The target is the tail terminator from Microbacterium.

Target sequence: MDDATLTKTICAALGRIPGWIWDENAEYPPDRIGVYYGAIPDKPDRAVGVRMYSIPVDDENTERIRRVQARIRGSRHDRADADRLATITRAVLVAMLPPAGISEILFYSTGDLGSDNNQREQRTENFTVSLDNQESAS

Starting minibinder: MEERLAKLLSKNLKQELKNALRVLLDGDPESNEEAIEEIIELAVEILKEYSDVNKEISKYAEKFQKSEDPFEIPISFIVFVITQV

Modelled complex:
């Protein structure tokens, strides 16, 4: 499974949460929590961007291990909202039945990014993804 | 083969799950404990009824038995249940 497919698989899982949206081909309604591949745009306020990030190359199992980051932004003037979104993001990704090609997703760390210029709290939730040992798919 | 879970569950149960999740997403932090307790109660009902006839629900039942954190597994499970259209 390549990085783009893994990232989109995770985006799709988050987009199935009621009130959340993942759609590569549409502009999102402002009352939804937007899921994005990579960078999060200025709108909607409540958003989650999913990206792969650098993996140290000194581990023998680096081909099976991926680091995935969810960058989370909450609504304006509501510090708790980023925490609410982060809690649901962790719950879904860690406890869901793994999608095809994924053996396991583990929560790894949280990063605090503070508020932006519009008083929206931001944070990261970081995960380790273990891929299946399938060396060839037909 | 196993049918879609949405065909097996009542519309009222699905709506109750959505409402409880909405409290976690949009409600006051003071309401979180009550919302998760409701989610757990509804989840237990679904597990009792469908674990023997749905393999995904059976796998979630195993997760519930092995859980040291009763928060993440219940939330992930109801999202799974709600999305089985």
């Amino acid at each position: 499974m390549d990085d783009a497919t893994l990232t989109k698989t995770i985006c799709a899982a988050l987009g199935r949460i009621p009130g959340w949206i993942w759609d590569e081909n549409a502009e999102y309604p402002p009352d939804r929590i937007g899921v994005y591949y990579g960078a999060i745009p200025d709108k909607p306020d409540r958003a989650v961007g999913v990206r792969m990030y650098s993996i140290p190359v000194d581990d023998e199992n680096t081909e099976r291990i991926r680091r995935v980051q969810a960058r989370i932004r909450g609504s304006r003037h509501d510090r708790a909202d980023a925490d609410r979104l982060a809690t649901i993001t962790r719950a879904v990704l860690v406890a869901m039945l793994p999608p095809a090609g994924i053996s396991e997703i583990l929560f790894y760390s949280t990063g605090d990014l503070g508020s932006d210029n519009n008083q929206r709290e931001q944070r990261t939730e970081n995960f380790t993804v273990s891929l299946d040992n399938q060396e060839s798919a037909s | 083969m196993e049918e879609r879970l949405a065909k097996l569950l009542s519309k009222n149960l699905k709506q109750e799950l959505k409402n409880a999740l909405r409290v976690l997403l949009d409600g006051d932090p003071e309401s979180n404990e009550e919302a998760i307790e409701e989610i757990i109660e509804l989840a237990v009902e679904i597990l009792k009824e469908y674990s023997d006839v749905n393999k995904e629900i059976s796998k979630y039942a195993e997760k519930f038995q092995k859980s040291e954190d009763p928060f993440e597994i219940p939330i992930s499970f109801i999202v799974f249940v709600i999305t089985q259209v």

Every structure and binding outcome here comes from computation rather than experiment.

## Trial 1

Problem: In the starting binder, the first reference, helix 4's S76 touches target A95 and hydrogen-bonds to the target's M96 backbone, while I82 and T83 touch target P18 and R16. What do S76->A, I82->L and T83->S do?

Solution: The variant ranks higher and becomes the reference. A76 trades the hydrogen bond for packing against target M96, and the other contacts persist. Alanine may suit this nonpolar patch, though no mutation is isolated.

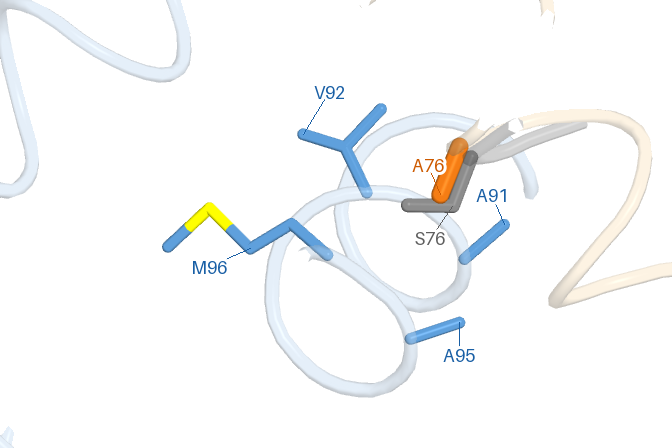
S76->A near target A91, A95 and M96, with the old side chain gray, the new one orange and target residues blue. Only one of the repeated predictions is pictured each time, with dashes for its possible hydrogen bonds; the text follows the consensus of the predictions, so the two can differ.

## Trial 2

Problem: Binder K63, on helix 3, rests against target A95. How does the charge reversal K63->E fare?

Solution: It is a far poorer predicted binder, with no reliable placement. A carboxylate may be unwelcome beside the target's nonpolar side chains and backbone carbonyls.

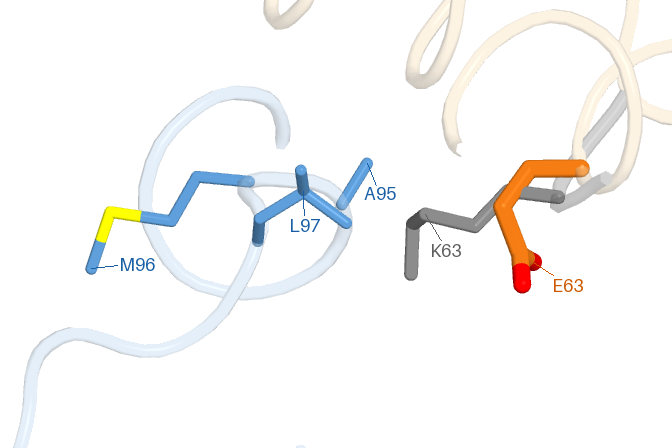
K63->E beside target A95, M96 and L97.

## Trial 3

Problem: Binder A76 lies against target A95 and M96. What follows from A76->I?

Solution: The design ranks far lower and finds no convincing position. Branched isoleucine probably needs more room than this close approach offers.

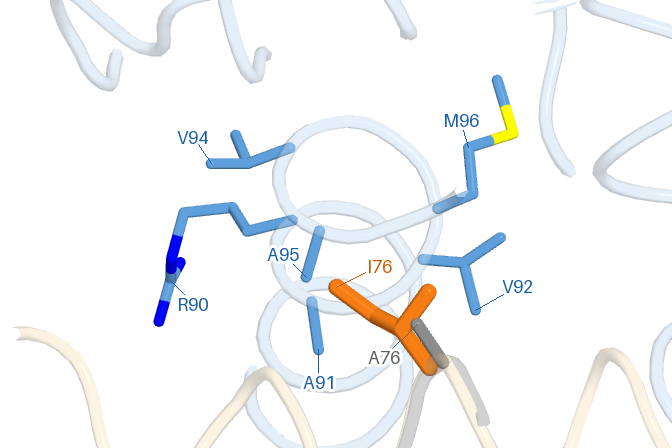
A76->I laid onto the reference pose, near target A91, A95 and M96.

## Trial 4

Problem: On binder helix 1, L21 touches target P18 and L24 grazes target R84 and I88. Helix 3's Y60 packs against target M96 and L97, hydrogen-bonding to the latter's backbone. What about L21->F, L24->I and Y60->V?

Solution: Together they give a much poorer predicted binder with no settled interface. Valine lacks tyrosine's reach and hydroxyl, a plausible cost, but the blame cannot be divided.

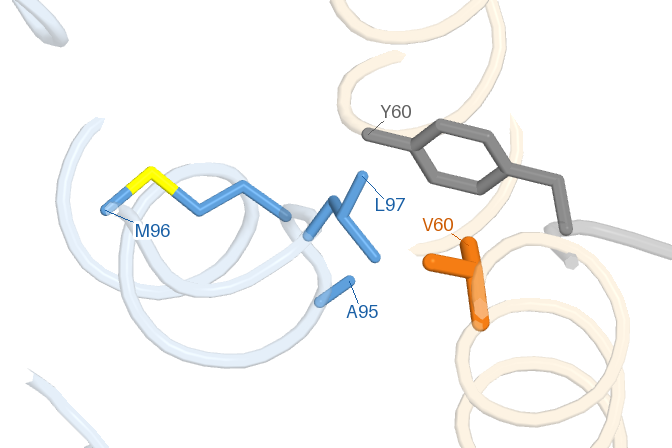
Y60->V beside target A95, M96 and L97.

## Trial 5

Problem: Binder D26, ending helix 1, forms a salt bridge with target R46. What does D26->P do?

Solution: It ranks far lower, and its placement is uncertain. Proline removes the charge and may distort the helix end; either could explain the result.

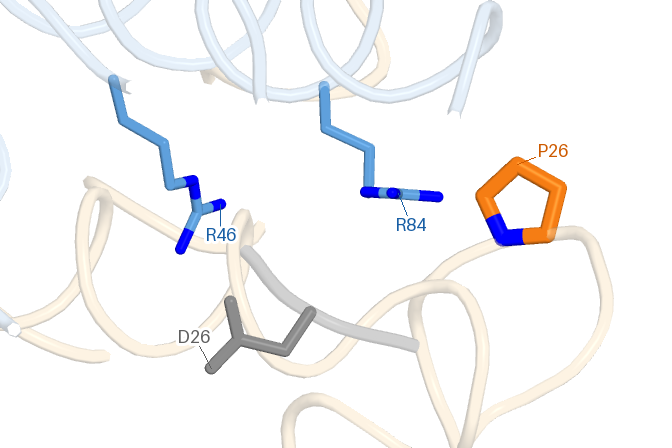
D26->P laid onto the reference pose, near target R46 and R84.

## Trial 6

Problem: Binder L21 sits against P18 in a target loop. How does L21->Y compare?

Solution: This far better predicted binder becomes the reference. Y21 still touches target P18 and adds a hydrogen bond to its backbone. That anchor apparently outweighs the lost contacts of binder L25 with target W20 and binder F71 with target T87.

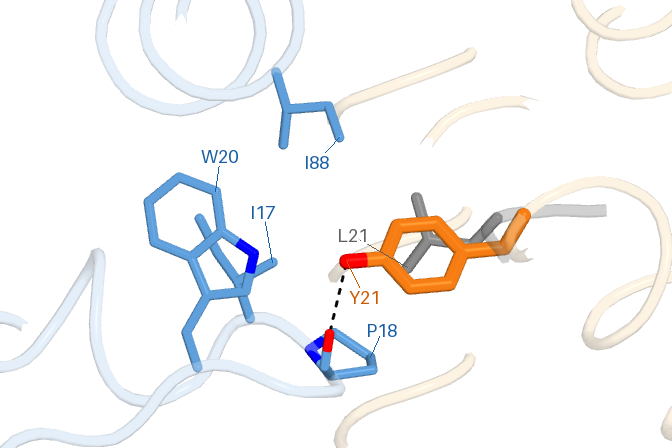
L21->Y among target I17, P18, W20 and I88.

## Trial 7

Problem: Binder L25 touches target I33 and I88 and hydrogen-bonds through its backbone to target R46. Binder E56 meets target L97, and binder V79 meets target I17 and V92. What comes of L25->I, E56->R and V79->D?

Solution: The combination ranks much lower, without a dependable pose. Burying aspartate against hydrophobic residues is a likely cause, although it is not tested alone.

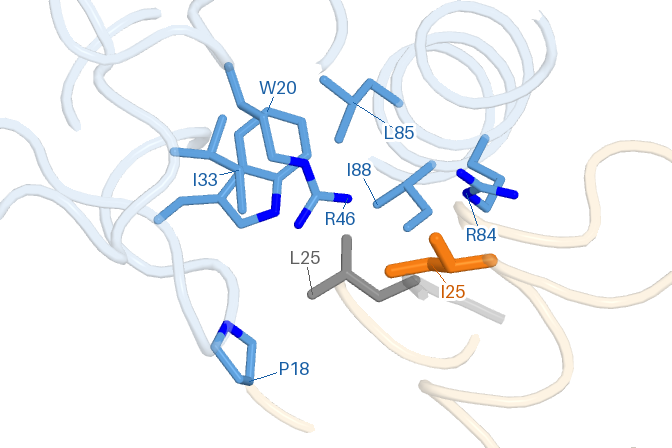
L25->I laid onto the reference pose, near target I33, R46 and I88.

## Trial 8

Problem: Binder Y21 grips target P18, while binder I73 and A76 touch target A95. Where do Y21->V, I73->E and A76->S leave the design?

Solution: It ranks far lower, with no clear binding mode. The starting design accommodates serine at 76, so suspicion falls more on the lost tyrosine or the added charge.

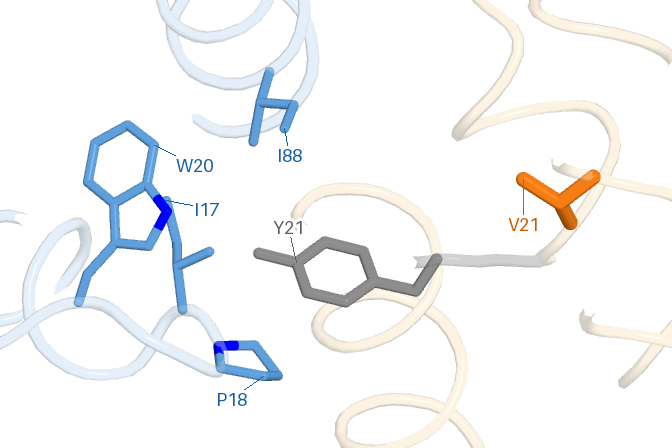
Y21->V laid onto the reference pose, near target I17, P18 and W20.

## Trial 9

Problem: Binder L25 contacts target I33, I88 and R46, and helix 4's E72 and I75 contact target A91. What happens with L25->A, E72->Y and I75->N?

Solution: The result is a far poorer predicted binder that cannot be placed reliably. Shrinking L25 and making position 75 polar may strip away hydrophobic packing, and the tyrosine's share is unknown.

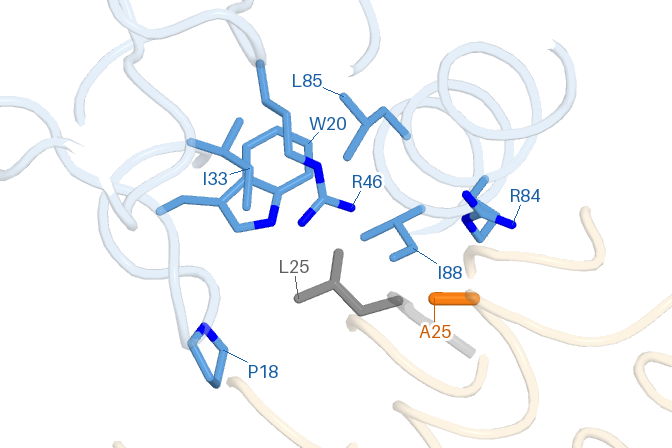
L25->A laid onto the reference pose, near target I33, R46 and I88.

## Trial 10

Problem: Binder L24, E72 and L82 touch target I88, A91 and P18, respectively. How do L24->I, E72->L and L82->R fare?

Solution: The variant ranks far lower, and no trustworthy interface emerges. Charged arginine may fit poorly against the target's proline ring, but any of these mutations could contribute.

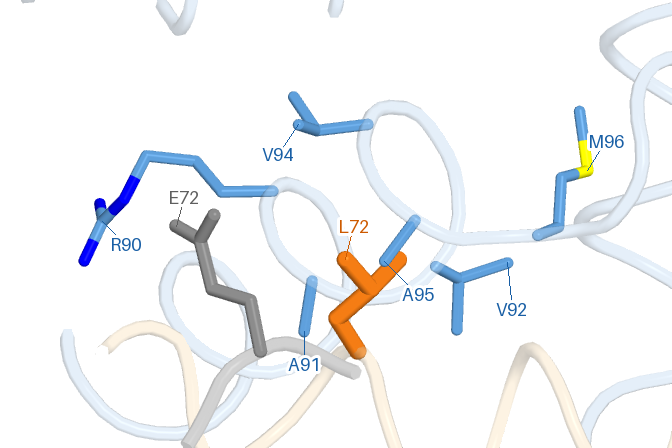
E72->L laid onto the reference pose, near target R90, A91 and V94.

## Trial 11

Problem: Binder Y21 and L82 both contact target P18, and binder L24 contacts target I88. What do Y21->F, L24->R and L82->M bring?

Solution: They make a much poorer predicted binder whose pose is unresolved. Phenylalanine lacks the hydrogen-bonding hydroxyl, and arginine brings charge to a nonpolar contact. Either may matter.

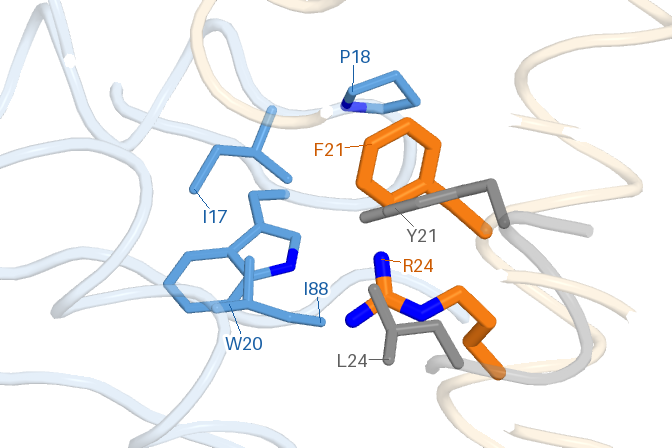
Y21->F and L24->R near target P18, W20 and I88.

## Trial 12

Problem: Binder Y21 packs against target P18 and hydrogen-bonds to its backbone. What does Y21->K do alone?

Solution: It ranks far lower, with no credible placement. Lysine can donate hydrogen bonds, but its flexible, charged chain probably cannot replace a ring that both packs and positions a hydroxyl.

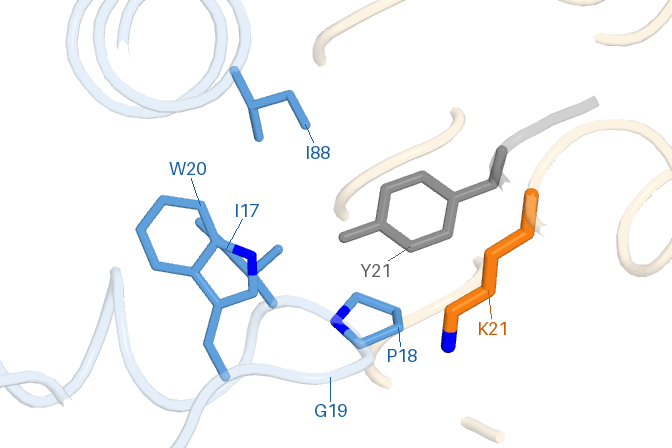
Y21->K laid onto the reference pose, near target I17, P18 and W20.

## Trial 13

Problem: Binder I75 faces A91 on a target helix. What is the effect of I75->F?

Solution: The design is a far poorer predicted binder. F75 reaches target I88 as well as A91, but binder L24 and L25 both lose target I88. The ring seems to make its contact at helix 1's expense.

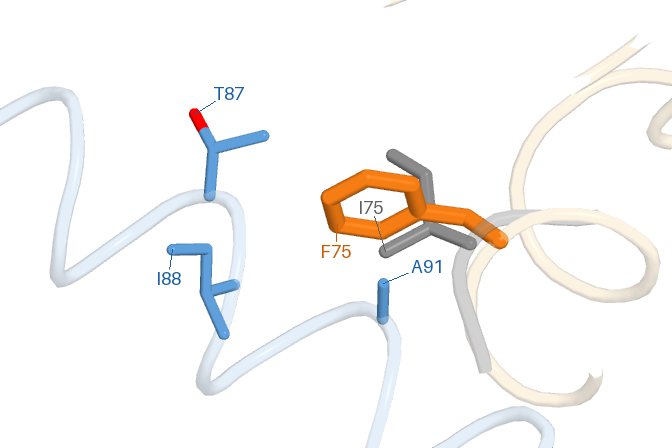
I75->F beside target T87, I88 and A91.

## Trial 14

Problem: Binder P29, on helix 2, brushes target A80 and R84, while binder K63 and I75 touch target A95 and A91. How do P29->G, K63->R and I75->L compare?

Solution: The variant ranks lower. G29 has no consistent contact, R63 hydrogen-bonds to the backbone of target V94 and A95, and L75 keeps target A91. Binder F71 gains target T87, while binder L25 loses target I88, a loss that may outweigh the additions.

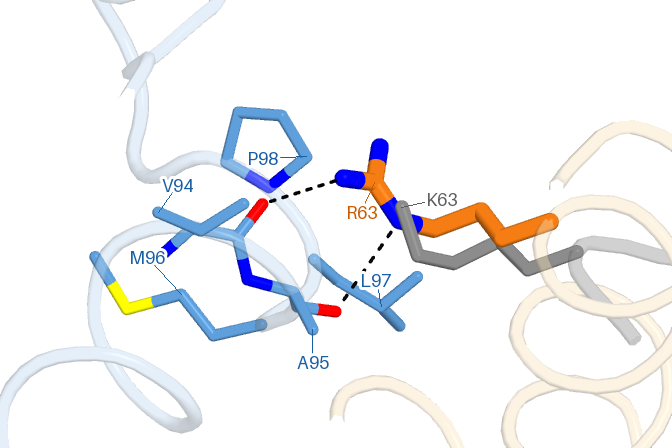
K63->R beside target V94, A95 and L97.

## Trial 15

Problem: Binder A76 sits against target A95. What happens with A76->F?

Solution: A much poorer predicted binder results, lacking a well-defined pose. As with isoleucine, the added bulk probably holds helix 4 away from the target.

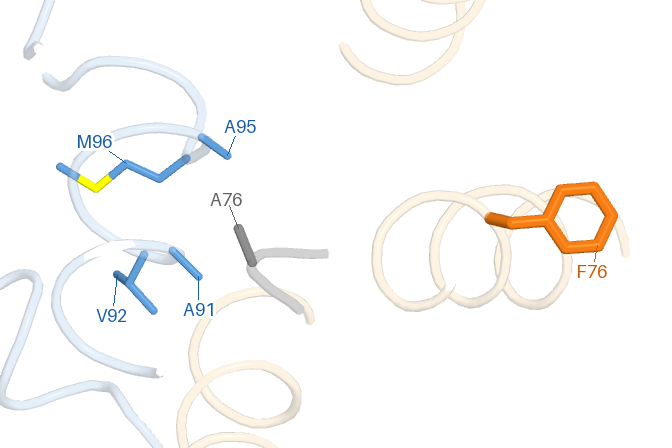
A76->F laid onto the reference pose, near target V92, A95 and M96.

## Trial 16

Problem: Binder D26 pairs with target R46, binder Y60 holds target M96 and L97, and binder K63 touches target A95. What follows from D26->S, Y60->W and K63->R?

Solution: The design ranks far lower. S26 only grazes target R84. W60 covers target A95, M96 and L97 without tyrosine's hydrogen bond, and R63 bonds to the target's A95 backbone and touches its L97. Binder L25 and E56 lose target I88 and L97. The missing salt bridge and tyrosine bond are plausible causes.

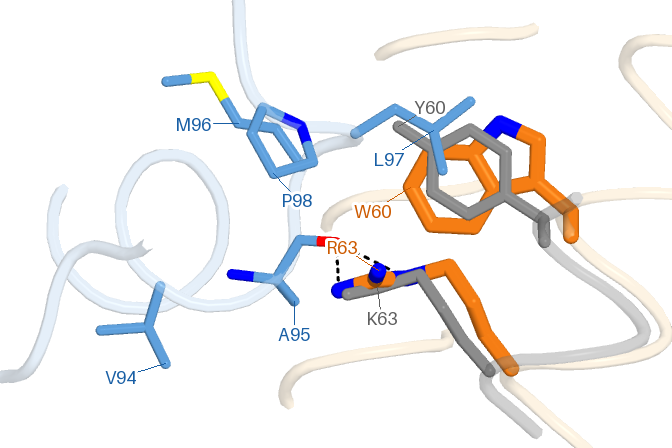
K63->R and Y60->W near target A95, M96 and L97.

## Trial 17

Problem: Binder E56, E72 and I73 touch target L97, A91 and A95, respectively. What do E56->D, E72->Q and I73->V do?

Solution: They yield a better predicted binder, the new reference. D56 keeps target L97, Q72 adds target V94, and V73 only skims target A95. Binder Y21 gains target I17, while binder L24 loses target I88. Neutral glutamine may suit this nonpolar surface, but no mutation can claim the credit alone.

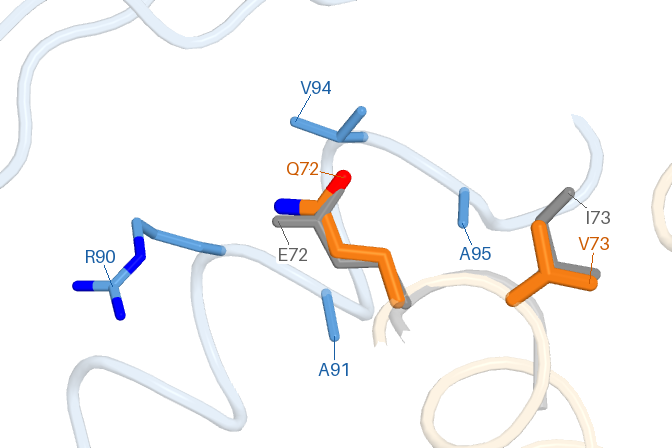
E72->Q and I73->V near target A91, V94 and A95.

## What the target wants

The best design comes from trial 17 and ranks far higher than the start, with a confidently predicted interface. It carries L21->Y, E56->D, E72->Q, I73->V, S76->A, I82->L and T83->S.

Final sequence: MEERLAKLLSKNLKQELKNAYRVLLDGDPESNEEAIEEIIELAVEILKEYSDVNKDISKYAEKFQKSEDPFQVPIAFIVFVLSQV

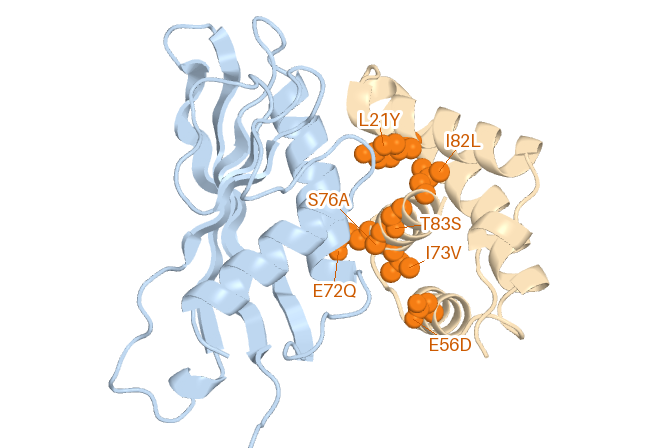
The final complex, with the target pale blue, the binder pale orange and side chains that differ from the start as orange spheres.

The predictions favor hydrophobic packing secured by well-placed polar groups. Tyrosine at binder position 21 has the clearest support: in the final model it packs against target I17 and P18 and hydrogen-bonds to the target's P18 backbone and W20. They also favor keeping binder D26 opposite target R46, binder K63 beside target A95 and, on evidence from combined mutations, binder Y60 against target M96 and L97.

Between these anchors, the models prefer aliphatic side chains at binder positions 25, 75, 79 and 82, covering target I33, I88, A91, I17, V92 and P18, with a small residue at binder position 76. They disfavor bulk at 76, phenylalanine at 75, glutamate at 63, proline at 26 and lysine at 21. Adding charge at 24, 73, 79 or 82 also looks unfavorable, though it is tried only in combination. Extra contacts are no guarantee: the variants that gain some while separating binder L25 from target I88 all rank lower.